Nanobody substitutions against a Mesorhizobium AsnC/Lrp ligand-binding domain protein

Target, an AsnC/Lrp transcription regulator ligand-binding domain protein from Mesorhizobium: MIQAGKTGLDDFMSISDERPIGCPQTVIVEVTAKSGKLDLLDGMKRRFLNCPQVQQCYHVTGEADFILLINTRDMGEYTSLTRQLFFKEGNVKSFRTCVIMEEVKSVGPIPL

Starting binder, a 124-residue nanobody (VHH): QVQLVESGGGLVQPGGSLRLSCAASGFTPFPIIYGWFRQDPGKEREFVAALDLLDGETAYADSVKGRFTISRDNAKNTLYLQMNNPKPEDTAVYYCARTDRFTYDYGAEEFEYWGQGTQVTVSS

Predicted structure:
Amino acid sequence: MIQAGKTGLDDFMSISDERPIGCPQTVIVEVTAKSGKLDLLDGMKRRFLNCPQVQQCYHVTGEADFILLINTRDMGEYTSLTRQLFFKEGNVKSFRTCVIMEEVKSVGPIPL
Amino acid sequence: QVQLVESGGGLVQPGGSLRLSCAASGFTPFPIIYGWFRQDPGKEREFVAALDLLDGETAYADSVKGRFTISRDNAKNTLYLQMNNPKPEDTAVYYCARTDRFTYDYGAEEFEYWGQGTQVTVSS
Repeated sequence: MIQAGKTGLDDFMSISDERPIGCPQTVIVEVTAKSGKLDLLDGMKRRFLNCPQVQQCYHVTGEADFILLINTRDMGEYTSLTRQLFFKEGNVKSFRTCVIMEEVKSVGPIPL
Repeated sequence: QVQLVESGGGLVQPGGSLRLSCAASGFTPFPIIYGWFRQDPGKEREFVAALDLLDGETAYADSVKGRFTISRDNAKNTLYLQMNNPKPEDTAVYYCARTDRFTYDYGAEEFEYWGQGTQVTVSS
């Protein structure tokens, strides 16, 4: 970021500004691995499994290798978390962030 | 929906300077990386420079490091490539590109949106 709040974050906040600061930020992340070697993929799985903010993690077919559902307090926390989860030496080629605008359908708790 | 339009190309003398501009239209929730690429006829597009909008980090091809500078004006939604001390080998069509996917490898295949290109010719 050349300048916090005036560059990509401003553009991002304009589109996704339905989440005030302090509200949980839920995103879907498509992760593409650098190598498909099983020991490297297993390392990625362990890292994602051990991250509390990663609510769901799927190893998938297709262009991406993993689909994650990540909860953070805000976009700043998310940005910092991507440095911990999706670093170059961790077998990550690329990742794409999709902000959830609405949960059209989800599994709720069993009513009592 | 996203449109990228390059301008500022032309003829420049070695050792001079030229600034390329890329006007971006359309809005994106996650403008992750902007880039400049260049291409000689019959060759693959070659990475020149990239700017990560989330943390402001820049990357440059070794051939342009110290001579070219990538920057952005958020108010005008305009990306720049300042080309100082250009050399004849910098002659190419220059392309502005964007991806909303974070990547460590600045291959052209990682970029999703492209401009039409602007010709830069460095006189020999």

At the starting site, the binder's CDR3 lay along the target strand bearing Lys93, Phe95 and Arg96 and reached the Phe86–Lys88 loop. CDR1 rested against target Phe12, Ile15, Met75, Thr97 and Val99, while CDR2 met Gly8 and the helix residue Arg83. Numbering was sequential along each chain, not by an antibody scheme. All structures and binding effects here were computed, and none was measured. Each mutant was made from, and compared with, the best design so far, called the baseline.

1. Tyr104→Leu was predicted to be strongly unfavorable for binding. This CDR3 tyrosine had hydrogen-bonded to the backbone of target Phe86 and lain against Phe87 and Lys88. Leucine has neither the ring nor the hydroxyl, but the mutant could not be placed reliably on the target, so the cause remained uncertain.

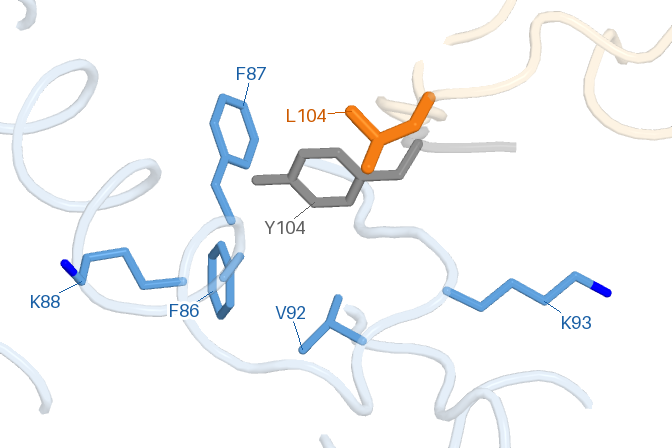
Tyr104→Leu beside target Phe86, Phe87 and Lys88, with the old side chain gray, the new one orange and target residues blue. Only one of the repeated predictions is pictured each time, with dashes for its possible hydrogen bonds; the text follows the consensus of the predictions, so the two can differ.

2. Due to Pro31→Thr, the modelled interaction was reinforced. The CDR1 proline had made no lasting contact, and threonine only grazed target Thr97. The pose shifted, bringing binder Phe30 and Leu54 against target Leu9, while binder Phe27 left target Ile15 and binder Arg101 lost its salt bridge to Glu63. Removing the rigid proline may have let the loop settle differently. This mutant became the baseline.

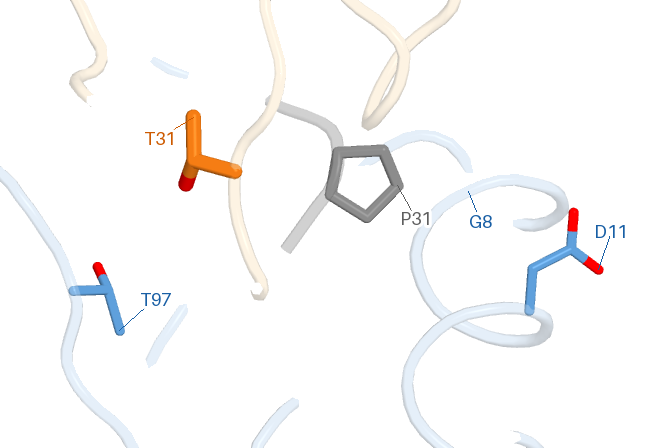
Pro31→Thr with target Gly8, Asp11 and Thr97.

3. Phe30→Val, Asp55→Tyr and Thr99→Val: predicted binding improved greatly over the baseline. Val30 kept only Met75 and Thr97 of the phenylalanine's broad target patch. In CDR2, Asp55 had skimmed the target's N-terminus, whereas Tyr55 lay against helix residues Thr79 and Arg83 and hydrogen-bonded to Thr82. Binder position 99 made no steady contact in either form. In the shifted pose, binder Thr31 settled against target Phe95 and Thr97 and bonded to the latter's backbone. No substitution could be credited alone, and all three were carried forward.

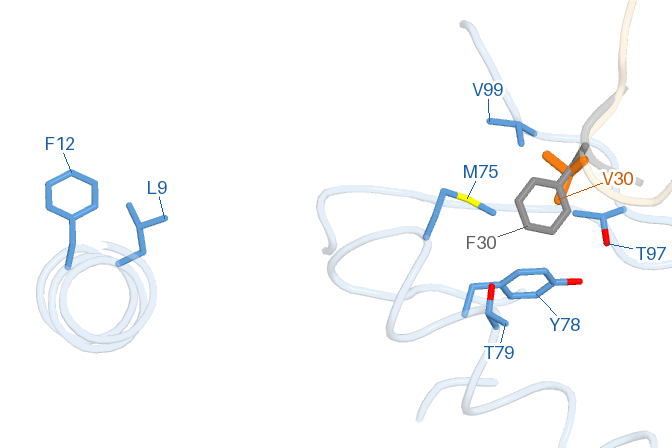
Phe30→Val with target Leu9, Phe12, Met75, Tyr78, Thr97 and Val99.

4. For Leu54→Asn, the computed binding outlook was strongly negative. This CDR2 leucine had touched both Thr79 on the target's helix and Phe95 on its strand, while asparagine held no steady contact. The side chains are similar in size, which suggested that a polar amide was a poor match for this nonpolar surface.

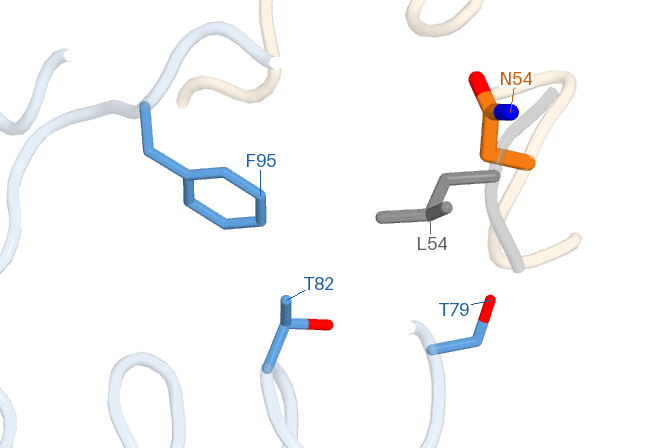
Leu54→Asn with target Thr79, Thr82 and Phe95.

5. Tyr55→Gln rendered the nanobody a less potent binder in the prediction. Glutamine preserved the hydrogen bond to target Thr82, stayed against Arg83 and added a backbone hydrogen bond there, but it lost Thr79. Binder Thr103 also lost its bond to the target Lys93 backbone. Hydrogen bonding apparently could not replace the ring's coverage of the helix.

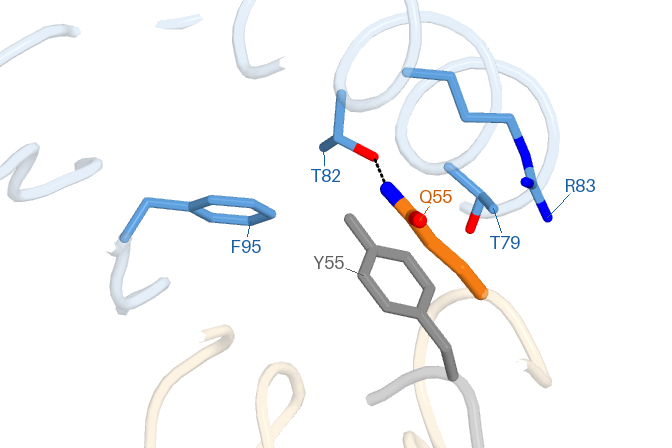
Tyr55→Gln with target Thr79, Thr82 and Arg83.

6. Due to Tyr55→Arg, the predicted interaction was severely undermined. Arginine abandoned target Thr79, Thr82 and Arg83 for Phe87. The salt bridge from binder Glu57 to target Arg83 disappeared, as did bonds from binder Thr103 and Tyr104 to the backbones of target Lys93 and Phe86. Repulsion from Arg83 plausibly compounded the loss of the ring.

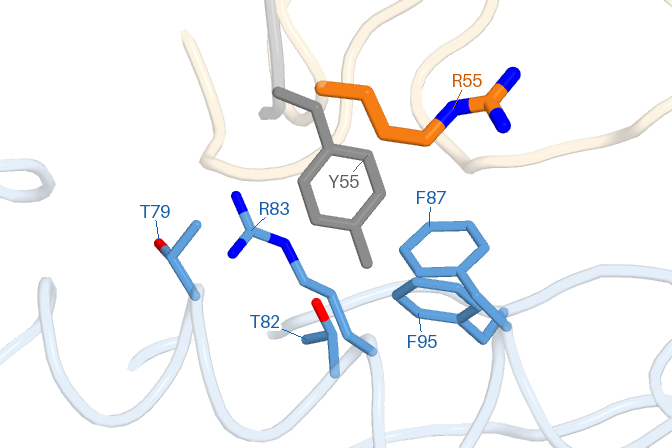
Tyr55→Arg with target Thr79, Thr82, Arg83 and Phe87.

7. Thr103→Glu: modelled binding deteriorated sharply versus the baseline. The CDR3 threonine had hydrogen-bonded to the backbone of target Lys93, whereas glutamate merely brushed Lys93 and Ser94. Binder Glu110 lost its salt bridge to Lys93 too. Despite the nearby positive charge, the position seemed to suit a short hydroxyl better than a long acid.

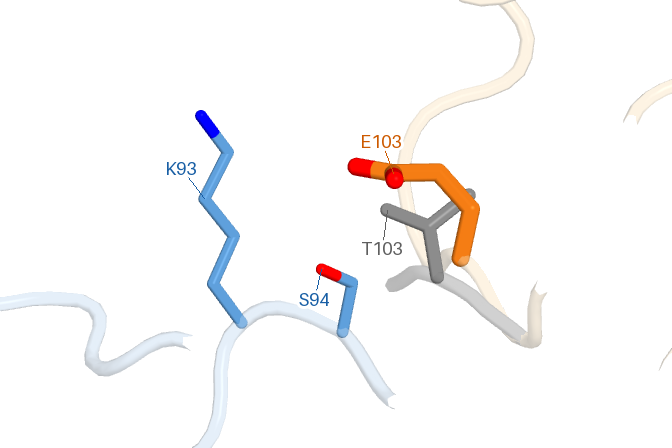
Thr103→Glu with target Lys93 and Ser94.

8. For Arg101→Thr, Phe102→Tyr and Tyr104→Phe, all in CDR3, the predicted outlook was negative. Thr101 removed a positive charge beside target Arg96, and Tyr102 kept the backbone pairing with target Phe95 while reaching Phe87. Phe104 still touched target Phe87 and Val92 but lost the hydrogen bonds to the Phe86, Lys88 and Lys93 backbones. That loss may have outweighed any gains, although no substitution was isolated.

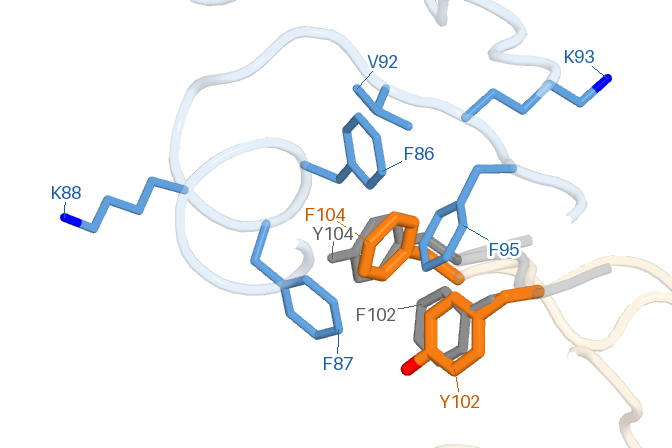
Tyr104→Phe and Phe102→Tyr with target Phe86, Phe87, Lys88 and Phe95.

9. Ile33→Met was predicted to make the nanobody more potent at binding the target. Neither side chain at this CDR1 position made steady target contact, but binder Tyr104 and Asp105 gained packing against target Lys93. The effect was presumably indirect, perhaps through the way CDR3 was supported. This mutant became the baseline.

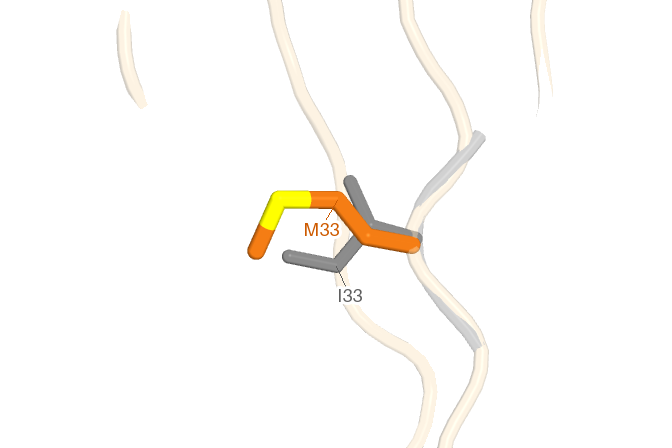
Ile33→Met, with no target residue close enough to be drawn.

10. Tyr55→Ser, Arg101→Gln and Glu110→Ile were together computed to be highly unfavorable for binding. Ser55 gave up target Thr79 and Thr82, though it made a backbone hydrogen bond with Arg83 and touched Phe87. Gln101 kept target Arg96 but left Phe95, and Ile110 in CDR3 forfeited the salt bridge to target Lys93. With losses on both helix and strand, the cost could not be apportioned.

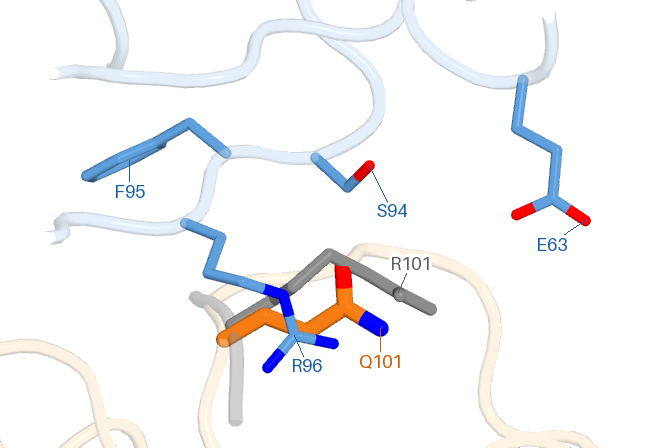
Arg101→Gln with target Glu63, Ser94, Phe95 and Arg96.

11. Due to Leu54→Ala, the modelled interaction was greatly weakened. Alanine scarcely reached target Thr79 and lost Phe95. The pose shifted, and binder Tyr55 moved onto target Phe87 and Phe95 while CDR3 lost hydrogen bonds to the target backbone. Nonpolar character alone seemed insufficient without leucine's reach.

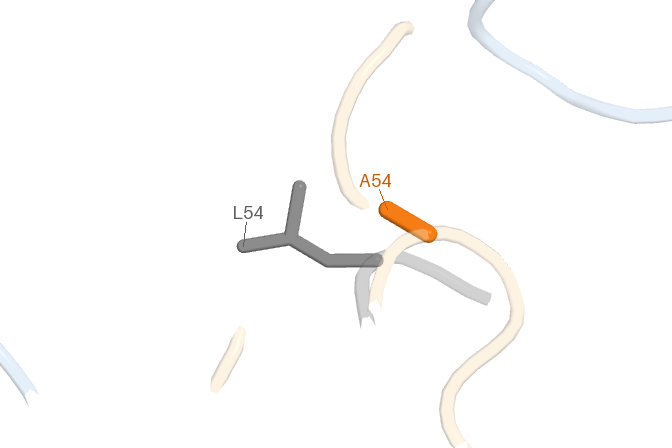
Leu54→Ala, with the old binder laid onto the new pose and no target residue near enough to draw.

12. Val30→Phe: predicted binding held steady versus the baseline. In a shifted pose, the restored ring added target Leu9, Phe12, Tyr78 and Val99 to Met75 and Thr97, while binder Thr31 lost target Phe95. The wider footprint brought no net benefit, suggesting that Phe30→Val had not driven the gain in mutant 3. Val30 was retained.

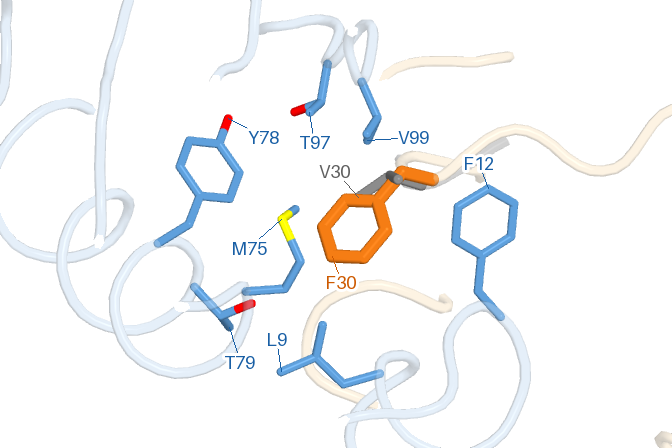
Val30→Phe with target Leu9, Phe12, Met75, Tyr78 and Thr97, the old binder laid onto the new pose.

13. For Leu54→Ser, the expected binding outlook was strongly negative. Serine made only glancing contact with target Thr79 and none with Phe95. Binder Tyr55 again moved onto target Phe87 and Phe95, while binder Thr31 and Arg101 came away from Phe95. As with asparagine and alanine, the likely cause was the loss of hydrophobic bulk between helix and strand.

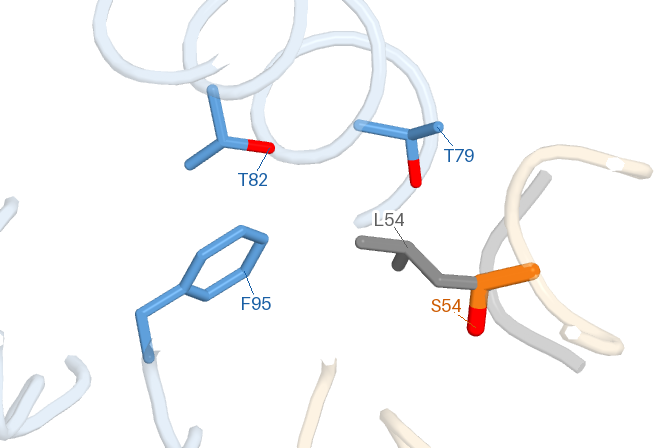
Leu54→Ser with target Thr79, Thr82 and Phe95.

14. Phe102→Arg, Tyr104→Gln and Glu110→Asp rendered the binder far less potent in the prediction. Arg102 maintained the backbone pairing with target Phe95, and Asp110 kept the salt bridge to target Lys93. Gln104 found a hydrogen bond to target Lys34 but lost those to the Phe86 and Lys88 backbones, along with much of tyrosine's packing. Removing aromatic rings from a phenylalanine-rich surface was a plausible cause, though the individual effects were unresolved.

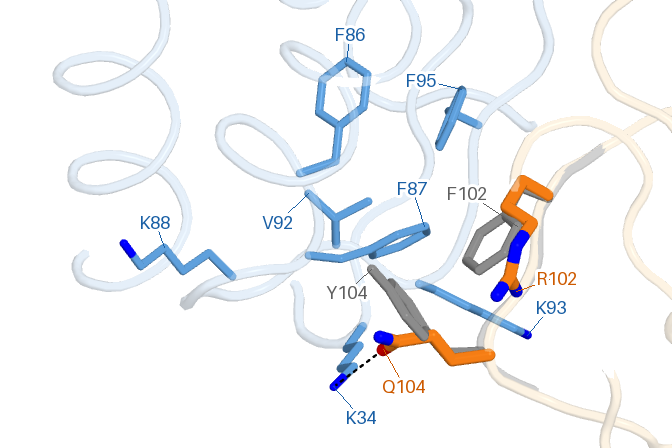
Tyr104→Gln and Phe102→Arg with target Lys34, Phe86, Phe87, Lys88 and Phe95.

15. Thr31→Asn was predicted to be unfavorable for binding. Asparagine kept the bond to the target Thr97 backbone, also bonded to its side chain and touched Arg96. However, both it and binder Arg101 were now out of contact with target Phe95. Threonine's compact, methyl-bearing shape may have mattered more than the added polar bond.

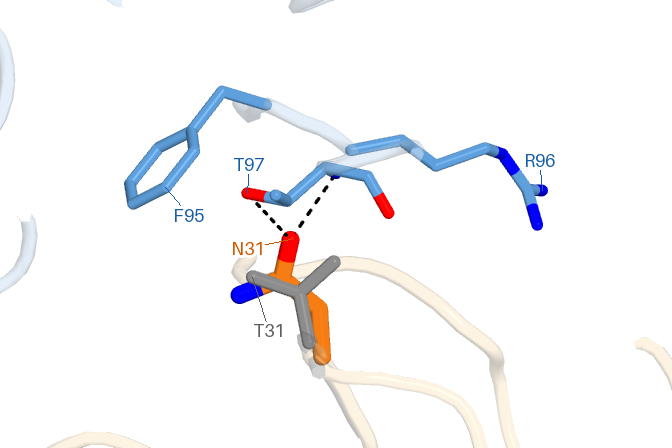
Thr31→Asn with target Phe95, Arg96 and Thr97.

16. With Arg101→Glu, the computed interaction was essentially undisturbed. Glutamate replaced the like-charge approach to target Arg96 with a salt bridge and exchanged contact with Phe95 for Ser94. The contacts did not explain why better charge pairing gave no gain, although lost packing may have offset it. Arg101 stayed in the baseline.

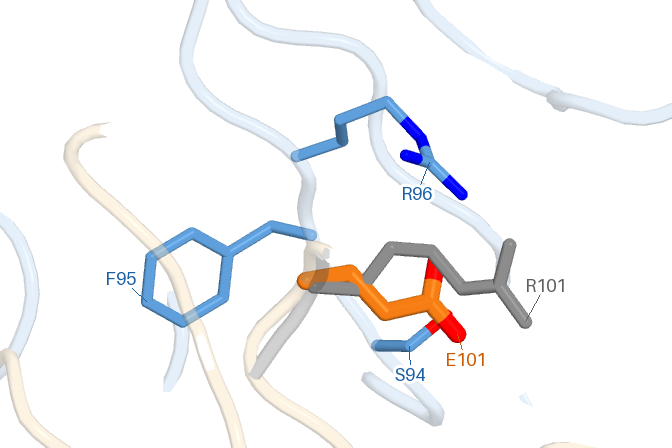
Arg101→Glu with target Ser94, Phe95 and Arg96, the old binder laid onto the new pose.

17. Thr31→Ile, Glu57→Pro and Phe102→Ile: modelled binding deteriorated versus the baseline. Ile31 stayed on target Thr97 but traded Phe95 for Phe12, and Pro57 in CDR2 lost the salt bridge to target Arg83. Ile102 preserved packing and backbone pairing with target Phe95. As the pose shifted, binder Pro29 gained target Val99 and Met101, but binder Val30 left Met75 and binder Tyr104 lost its bond to Phe86. No single cause could be identified.

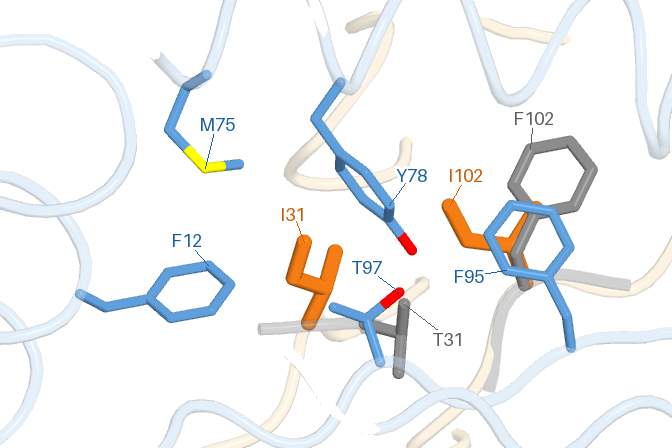
Thr31→Ile and Phe102→Ile with target Phe12, Phe95 and Thr97, the old binder laid onto the new pose.

18. For Leu54→Lys, Tyr104→Phe and Glu110→Thr, the predicted outlook was strongly negative. Lys54 touched target Thr79 but not Phe95, Phe104 lost the bonds to the target Phe86 and Lys88 backbones, and Thr110 no longer engaged target Lys93. The pose also moved. The result fitted the earlier sensitivity of position 54, but any of the substitutions could have contributed.

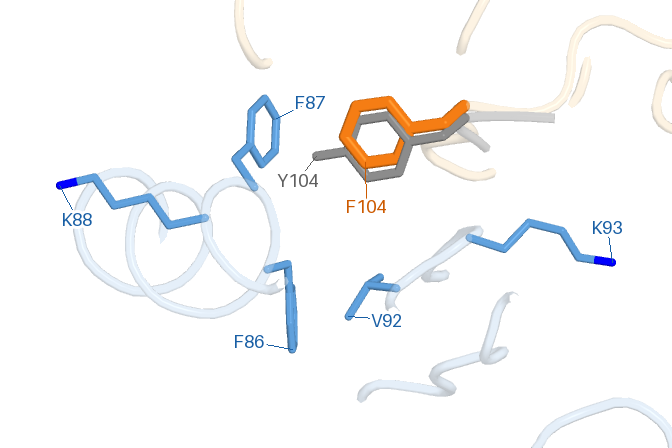
Tyr104→Phe with target Phe86, Phe87, Lys88, Val92 and Lys93.

19. Glu112→Asp left the binder neither more nor less potent, as modelled. The shorter CDR3 acid lost the salt bridge to target Arg96, but binder Arg101 also ceased to sit close to that like charge. Either these changes cancelled or the bridge had contributed little. Glu112 was retained.

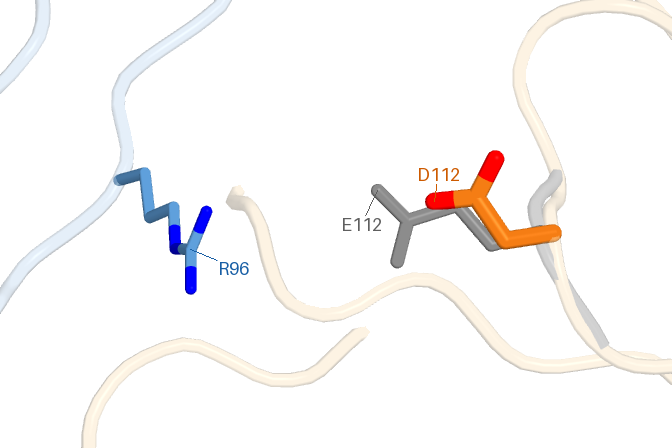
Glu112→Asp with target Arg96.

The best design overall was mutant 9, carrying Phe30→Val, Pro31→Thr, Ile33→Met, Asp55→Tyr and Thr99→Val. It was predicted to bind far better than the start, and its interface was modelled with confidence.

Final sequence: QVQLVESGGGLVQPGGSLRLSCAASGFTPVTIMYGWFRQDPGKEREFVAALDLLYGETAYADSVKGRFTISRDNAKNTLYLQMNNPKPEDTAVYYCARVDRFTYDYGAEEFEYWGQGTQVTVSS

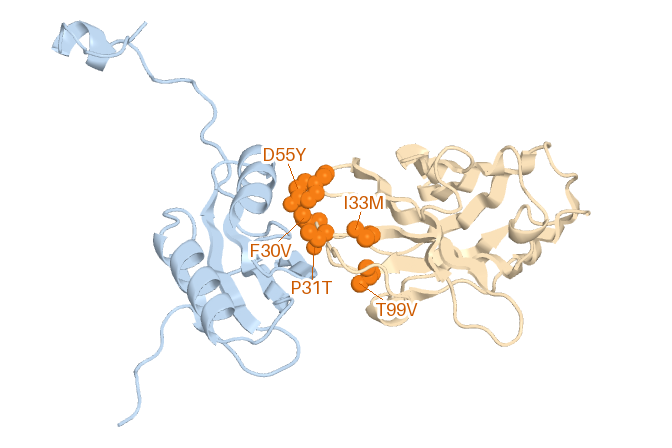
The whole final complex, with the target pale blue, the binder pale orange and side chains that differ from the start as orange spheres.

The predictions favored a binder that surrounded target Phe95 and gripped the neighboring helix and loop. In CDR2, this meant a sizeable hydrophobic residue, Leu54, spanning target Thr79 and Phe95, and a hydrogen-bonding aromatic, Tyr55, on the helix. In CDR3, it meant backbone pairing from position 102 to target Phe95, a short hydroxyl at Thr103, and Tyr104 supplying both ring and hydroxyl to the target's Phe86–Lys88 loop. In CDR1, threonine was preferred at 31 and methionine at 33, the latter without steady target contact, while 30 accepted valine or phenylalanine.

Binder Glu57 and Glu110 complemented target Arg83 and Lys93, though neither was tested alone, and making or breaking a salt bridge to target Arg96 changed little. The predictions argued against small or polar residues at 54, losing the ring at 55 (especially for a positive charge), glutamate at 103, and replacing Tyr104.